The target is a DUF1858 domain-containing protein from Bacillota.

Target sequence: MHKKIDLDDSVYKLCTLHPELKAVMKDAGFQNITKPGMLETAGRIMTIPKGARMMQIEWNHVLDILKAHGFDPVWKGEKQ

Starting binder sequence: SPVIFTDEELDFLQDVIDRIDRFVEETGKITGNESRAALSRRIKKKIIRHLRILMGPGAAGLIDKVERVVMAQ

Predicted complex (target, then binder):
């Protein structure tokens, strides 16, 4: 069973809920995510899709890595 | 000179603004000794600095544009 992660949540929140995700994100191309203080600052602002897009990391690459590590990325943010 | 964003960059900018505003609001509820404007400016500067580090030199142009808009608010 894969762990669902809401792609609208900040990287900070996702890594708080799933501590192992930080290493997975570094493997996906977020090299500096492990720098001290980064999650608590930029990580509160960043989401995985926005980060991948703006850092020019191919989205299918990110998805493949997340799924390979047991995550199920979903979009739960429904607009009213 | 005008600051020009692609559609994707505009989405990023709006998300950054919204999330910074929430961070400032939440922090302001805890720390009441600093003016909201001073708190907002301090948080904006810290977030921009960390975004430059996180996103690396390839994103420097984008972060420069984001900084201009964010710090003008």
């Amino acid at each position: 069973m894969h762990k669902k992660i809401d792609l609208d949540d900040s990287v900070y929140k996702l890594c708080t809920l799933h501590p192992e995700l930080k290493a997975v994100m570094k493997d996906a191309g977020f090299q500096n995510i492990t720098k001290p203080g980064m999650l608590e600052t930029a990580g509160r602002i960043m989401t995985i899709p926005k980060g991948a897009r703006m850092m020019q990391i191919e989205w299918n690459h990110v998805l493949d890595i997340l799924k390979a590590h047991g995550f199920d990325p979903v979009w739960k943010g429904e607009k009213q | 000179s005008p600051v020009i964003f692609t559609d994707e960059e505009l989405d990023f900018l709006q998300d950054v603004i919204d999330r910074i505003d929430r961070f400032v609001e939440e922090t302001g509820k805890i720390t009441g000794n600093e003016s909201r404007a001073a708190l907002s400016r301090r948080i904006k500067k810290k977030i921009i600095r960390h975004l430059r580090i996180l996103m690396g030199p390839g994103a420097a142009g984008l972060i420069d544009k984001v900084e201009r808009v964010v710090m003008a608010q």

Every structure and every effect on binding described here is a computed estimate, presumably a reasonable one, and none has been measured.

The first design changes helix 1 of the binder: I20->Y seems to diminish predicted affinity sharply. I20 only grazes target I45, yet with tyrosine in its place the binder cannot be placed on the target with any confidence. Perhaps the large, polar-tipped ring disturbs the packing around this helix. The starting binder remains the parent sequence, meaning the best design so far, on which the next change is made.

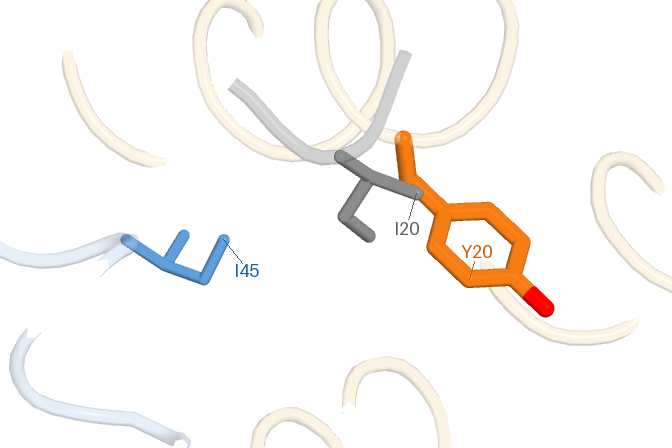
I20->Y laid onto the parent's pose near target I45, with the old side chain in gray, the new one in orange and the target's residue in blue. Here and below, any dashes link polar atoms that lie close in one sampled model; a bond that most other predictions lack is treated as absent in the text.

With D15->V introduced in helix 1, the predicted affinity of the binder for the target holds about steady. The aspartate lies against target K50, whereas the valine only brushes target I45. Elsewhere, binder F12 reaches target K50 and binder H50 gains a hydrogen bond to target T41, which may offset the loss. The change is not kept.

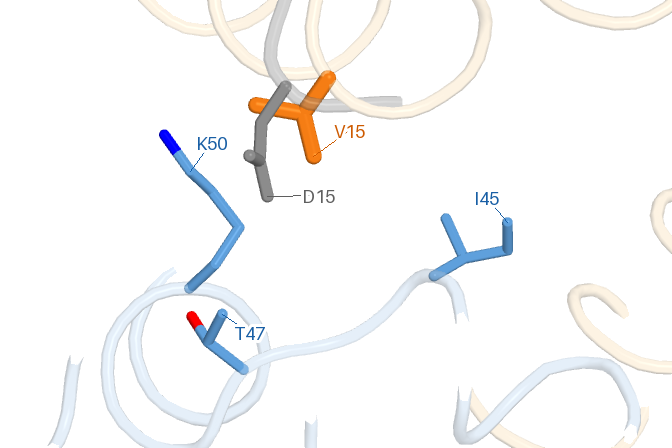
D15->V, shown with target I45, T47 and K50.

Modeling suggests that, upon A59->Y in helix 3, the binder roughly retains its affinity. The alanine has no steady contact with the target, while the tyrosine rests against target M54 and hydrogen bonds to its backbone. Binder F12 and D15 also gain interactions with target K50, but F12 leaves target M46 and binder R19 loses its hydrogen bond to the backbone of target I45. Gains and losses appear to cancel, and the parent sequence stands.

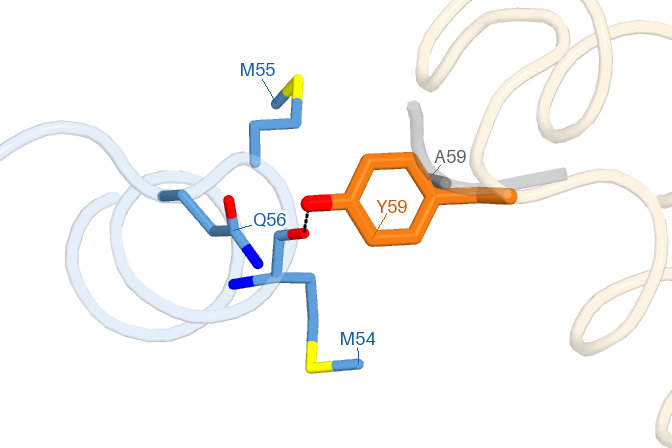
A59->Y, shown with target M54, M55 and Q56.

I20->F seems to diminish predicted affinity. The phenylalanine makes fuller contact with target I45 than the isoleucine does, and binder H50 gains a hydrogen bond to target T41, so the contacts do not explain the loss. Since both aromatic replacements do badly, position 20 probably has little room for a ring, and tyrosine's hydroxyl may add to the cost. I20 stays.

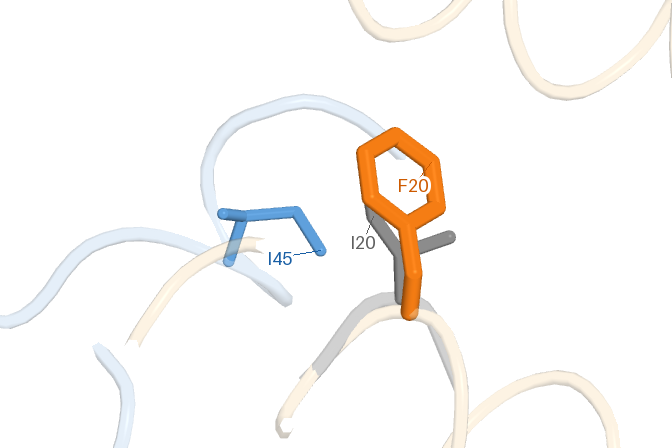
I20->F, shown with target I45.

With L54->H introduced in helix 2, the computed affinity falls steeply. The leucine sits among target N32, I33, M38, A42 and M46, a mostly nonpolar pocket, and the histidine design has no reliable bound arrangement. A likely reason is that the ring nitrogens would give up water without finding hydrogen-bonding partners. The change is dropped.

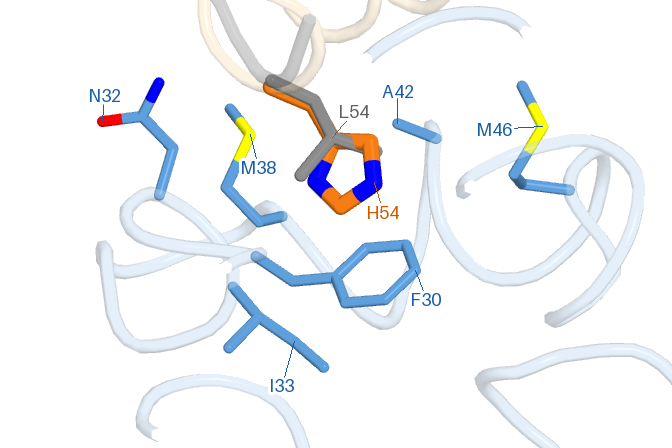
L54->H, shown with target F30, N32, I33, M38, A42 and M46.

Modeling suggests that, upon L54->R, the binder loses much of its affinity. The leucine's fit in the pocket again gives way to an uncertain complex. Arginine is long and charged, and burying it among methionines and other nonpolar side chains is presumably costly. The parent sequence is unchanged.

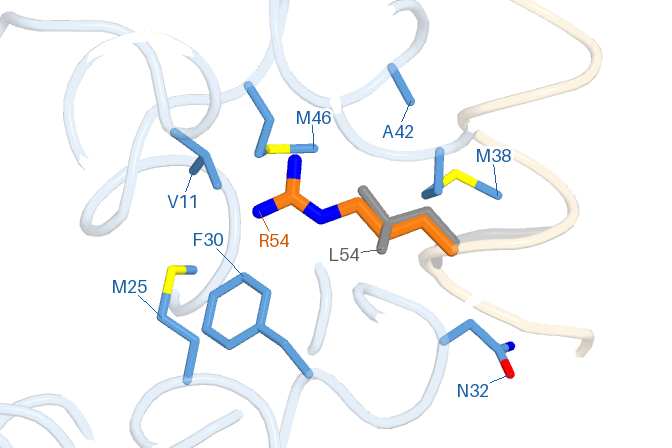
L54->R laid onto the parent's pose, with target residues including F30, M38, A42 and M46.

F12->I, in helix 1, seems to lower predicted affinity. The phenylalanine lies against target M46 and M54, whose flexible, sulfur-containing side chains are good partners for an aromatic ring. The shorter, branched isoleucine keeps no steady contact, and the binder sits differently on the target. The ring's reach may therefore help set the orientation, and F12 is retained.

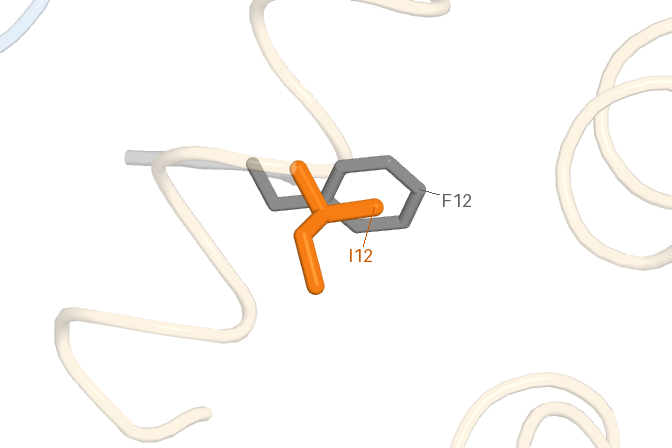
F12->I, with the parent binder laid onto the new pose.

With R19->K introduced in helix 1, predicted affinity holds about steady. The arginine touches target I45 and hydrogen bonds to the backbone of target D8 and I45, whereas the lysine keeps the I45 contact without those bonds. Other contacts shift both ways: binder D15 gains a salt bridge to target K50, for example, while binder V16 leaves target I45. The arginine's hydrogen bonds look dispensable, but the change is not carried forward.

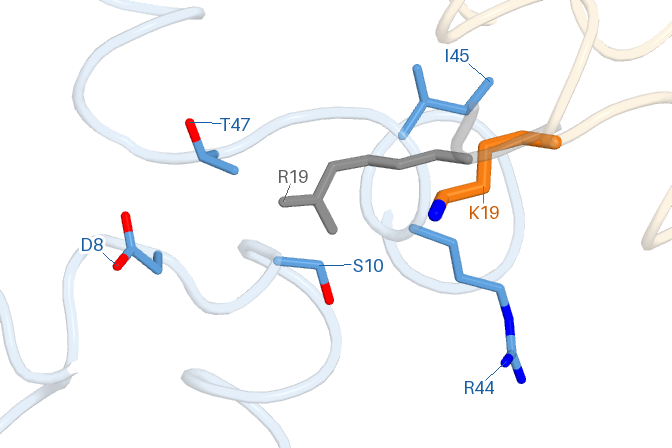
R19->K, shown with target D8, S10, R44, I45 and T47.

Modeling suggests that, upon L54->S, the binder suffers a large loss of affinity. No trustworthy complex emerges once the leucine is gone from the pocket around target I33, M38 and A42. Serine is too small for crowding to be a plausible cause. Taken with histidine and arginine, it suggests that the pocket needs filling with something nonpolar. The serine is discarded.

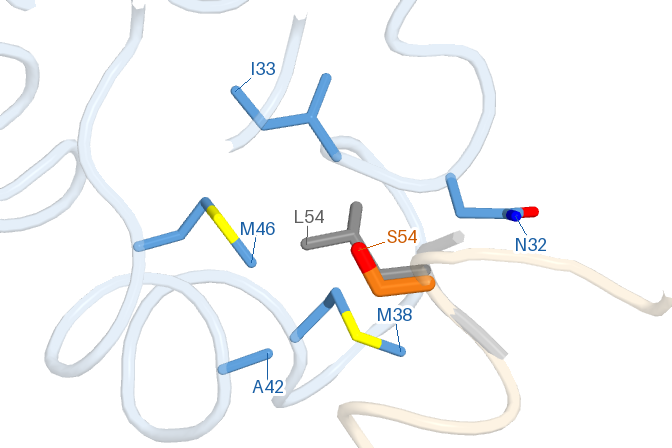
L54->S, shown with target N32, I33, M38, A42 and M46.

D15->I seems to leave predicted affinity intact. Like the aspartate, the isoleucine rests against target K50, probably using the lysine's hydrocarbon stem, and binder H50 gains a hydrogen bond to target T41. Valine is tolerated too, so a negative charge at position 15 appears optional in this parent sequence, which stays as it is.

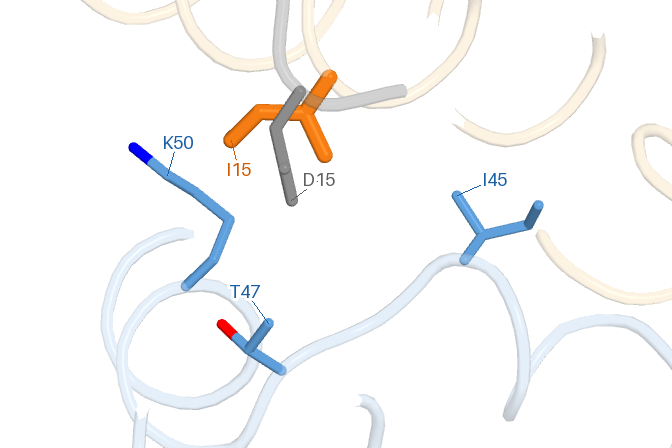
D15->I, shown with target I45, T47 and K50.

With R19->E introduced, the predicted affinity of the binder for the target rises. The glutamate gives up the arginine's backbone hydrogen bonds and lies against target R44 as well as I45. Binder D15 forms a salt bridge with target K50, binder F23 meets target T41, and binder R22 comes close to target R44, while binder F12 and L54 lose touch with target M46 and N32, respectively.

The lysine design shows the same D15 and F23 contacts without benefit, which points toward charge as the cause. An acid plausibly suits the surroundings of target R44 better than either base, although no salt bridge to it is seen. E19 enters the parent sequence.

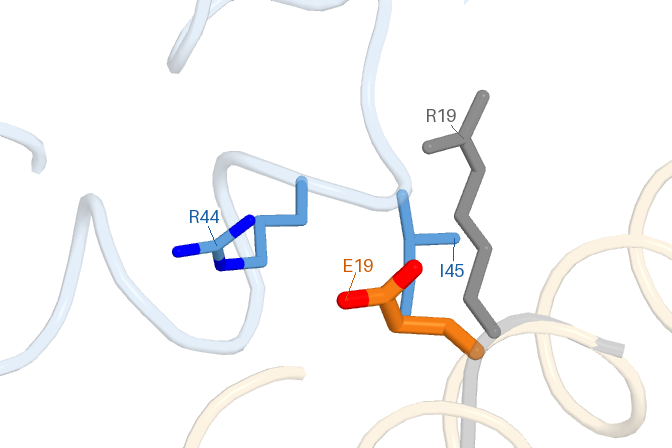
R19->E, with the parent binder laid onto the new pose beside target R44 and I45.

Modeling suggests that, upon I47->Y in helix 2, the binder gains affinity. In the current parent sequence the isoleucine touches only target T41. The tyrosine spans target T41 and I45, although binder F23 loses its contact with T41. The broad ring probably covers this stretch of target helix more fully. Y47 is carried forward along with E19.

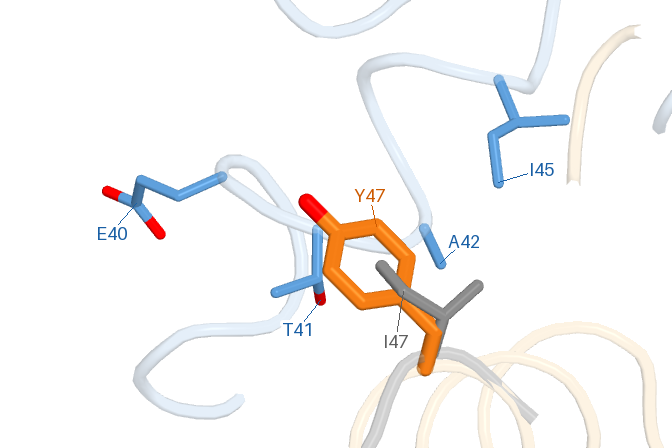
I47->Y, shown with target E40, T41, A42 and I45.

F12->W seems to diminish predicted affinity greatly. The phenylalanine now nestles against target I45 and M54, and the tryptophan trades that packing for a hydrogen bond to the backbone of I45. Binder Y47 also loses target I45, though binder L54 reaches target M55. The larger ring apparently fits poorly, and a new hydrogen bond need not repay lost nonpolar contact. F12 stays.

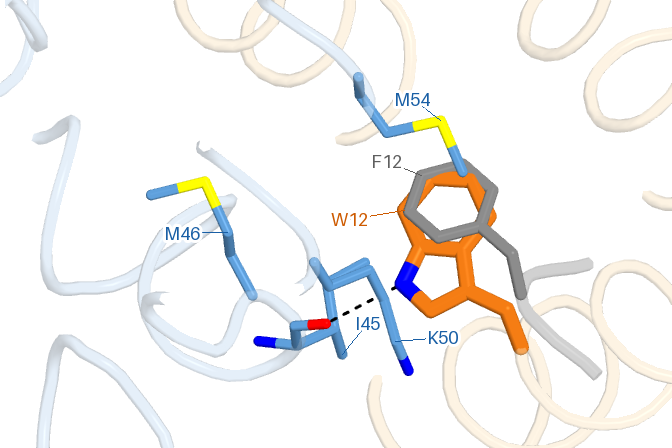
F12->W, shown with target I45, M46, K50 and M54.

With R22->E introduced in helix 1, the computed affinity falls a long way. The arginine lies alongside target R44, so reversing its charge might be expected to turn repulsion into attraction. Instead the glutamate makes no steady contact, and the only gain is between binder K46 and target T41. Arginines can stack despite their like charges, and E22 might also repel binder E19 one helical turn away, but neither explanation is established. R22 is retained.

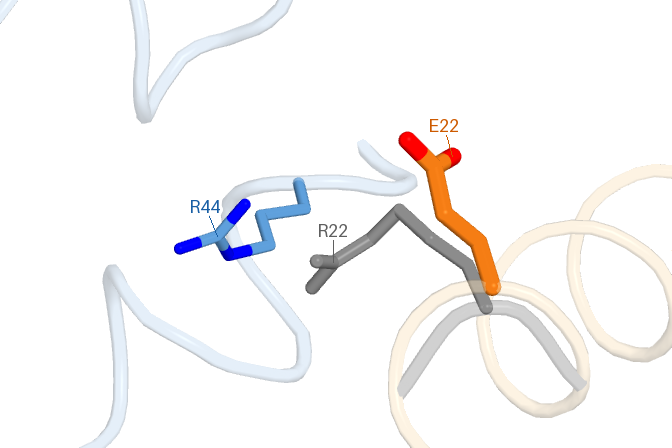
R22->E, shown with target R44.

Modeling suggests that, upon I53->K in helix 2, the binder loses a great deal of affinity. Both residues hydrogen bond to target N32 through their backbone. The isoleucine also leans on target N32, K35 and M38, of which the lysine keeps only M38. Lost packing and a positive charge near target K35 are both plausible causes. The change is rejected.

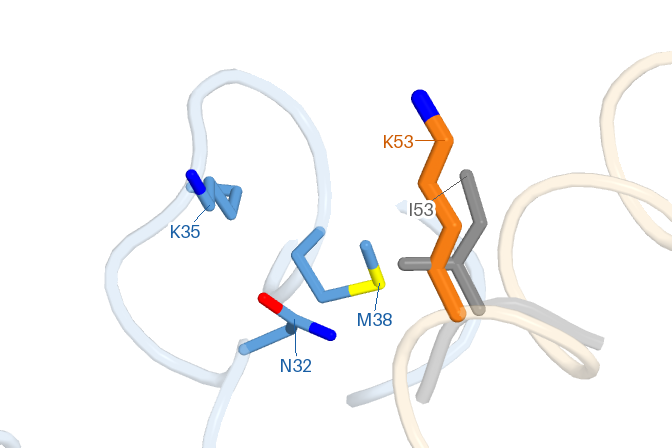
I53->K, shown with target N32, K35 and M38.

L62->I, in helix 3, seems to leave predicted affinity much as it is. The leucine touches target M54, while the isoleucine has no lasting contact. That contact apparently matters little, perhaps because helices 1 and 2 already engage the same methionine. The parent sequence keeps L62.

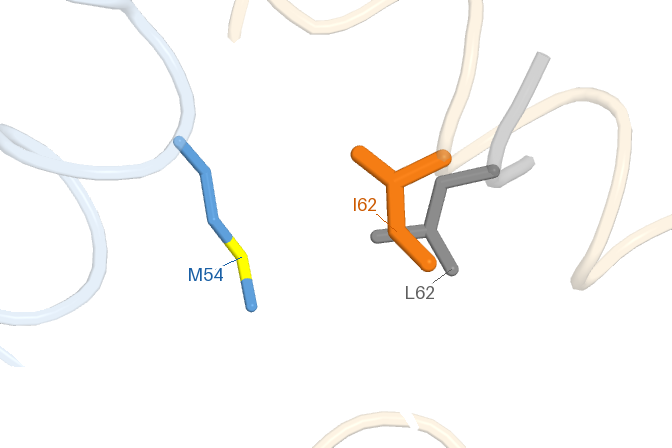
L62->I, shown with target M54.

With L54->F introduced, predicted affinity rises. In the current parent sequence the leucine contacts target I33, M38 and A42. The phenylalanine keeps all of these and extends to target F30 and M46. This fits the losses with histidine, arginine and serine: the pocket appears to favor a nonpolar occupant and to have room for one larger than leucine. F54 joins the parent sequence.

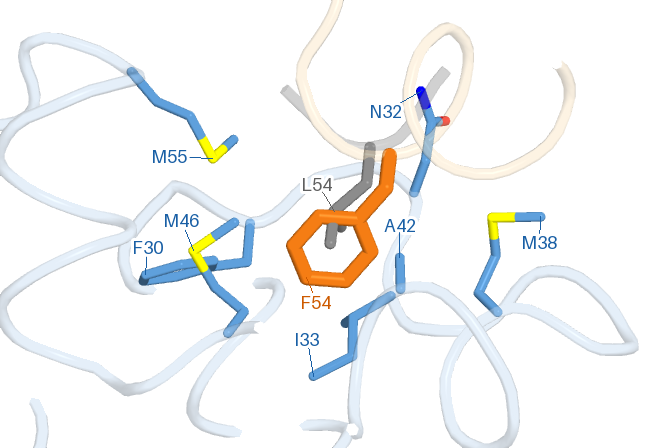
L54->F, shown with target residues including F30, I33, M38, A42 and M46.

Modeling suggests that, upon F12->M, the binder's affinity drops severely. The phenylalanine here touches target I45, M46 and M54, and the methionine loses only M46, a difference that hardly accounts for so large an effect. Together with isoleucine and tryptophan, the result suggests that this site needs the size and rigid, flat shape of a phenyl ring. F12 is kept.

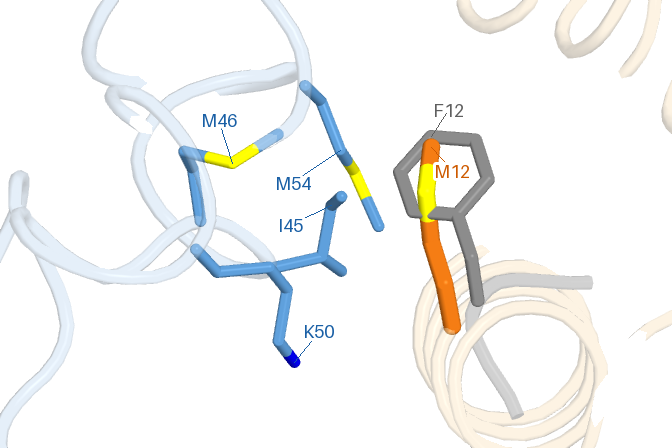
F12->M, shown with target I45, M46, K50 and M54.

The best design overall carries R19->E, I47->Y and L54->F. It is predicted to bind far better than the starting binder, and its interface is modeled with confidence.

Final binder sequence: SPVIFTDEELDFLQDVIDEIDRFVEETGKITGNESRAALSRRIKKKYIRHLRIFMGPGAAGLIDKVERVVMAQ

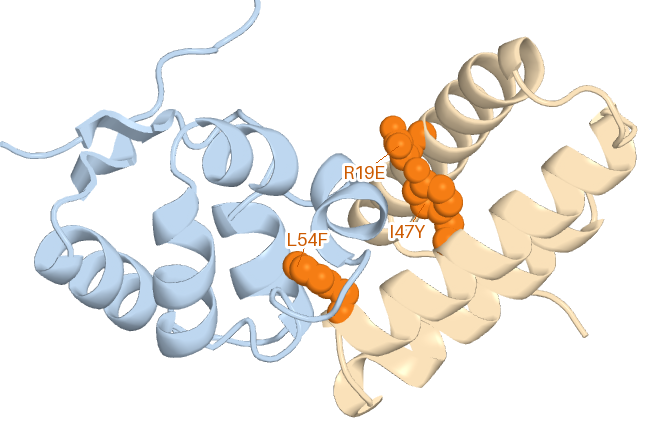
The whole final complex, with the target in pale blue, the binder in pale orange and the side chains that differ from the start as orange spheres.

The predictions favor a binder that covers this target's methionine-rich surface with well-fitted nonpolar side chains. On binder helix 2, that means phenylalanine at 54 for the pocket of target F30, I33, M38, A42 and M46, isoleucine at 53 against target N32, K35 and M38, and tyrosine at 47 across target T41 and I45. On helix 1, it means phenylalanine at 12, with glutamate at 19 and arginine at 22 beside target R44. Binder E8, V16, H50, L51 and M55 also line the interface, with E8 forming a salt bridge to target R53, but no design tests them. Binder positions 15, 59 and 62 tolerate the replacements tried without gaining from them.

The predictions disfavor polar or charged side chains at binder position 54, lysine at 53, glutamate at 22, aromatic rings at 20, and every replacement tried for F12, whether smaller, larger or more flexible.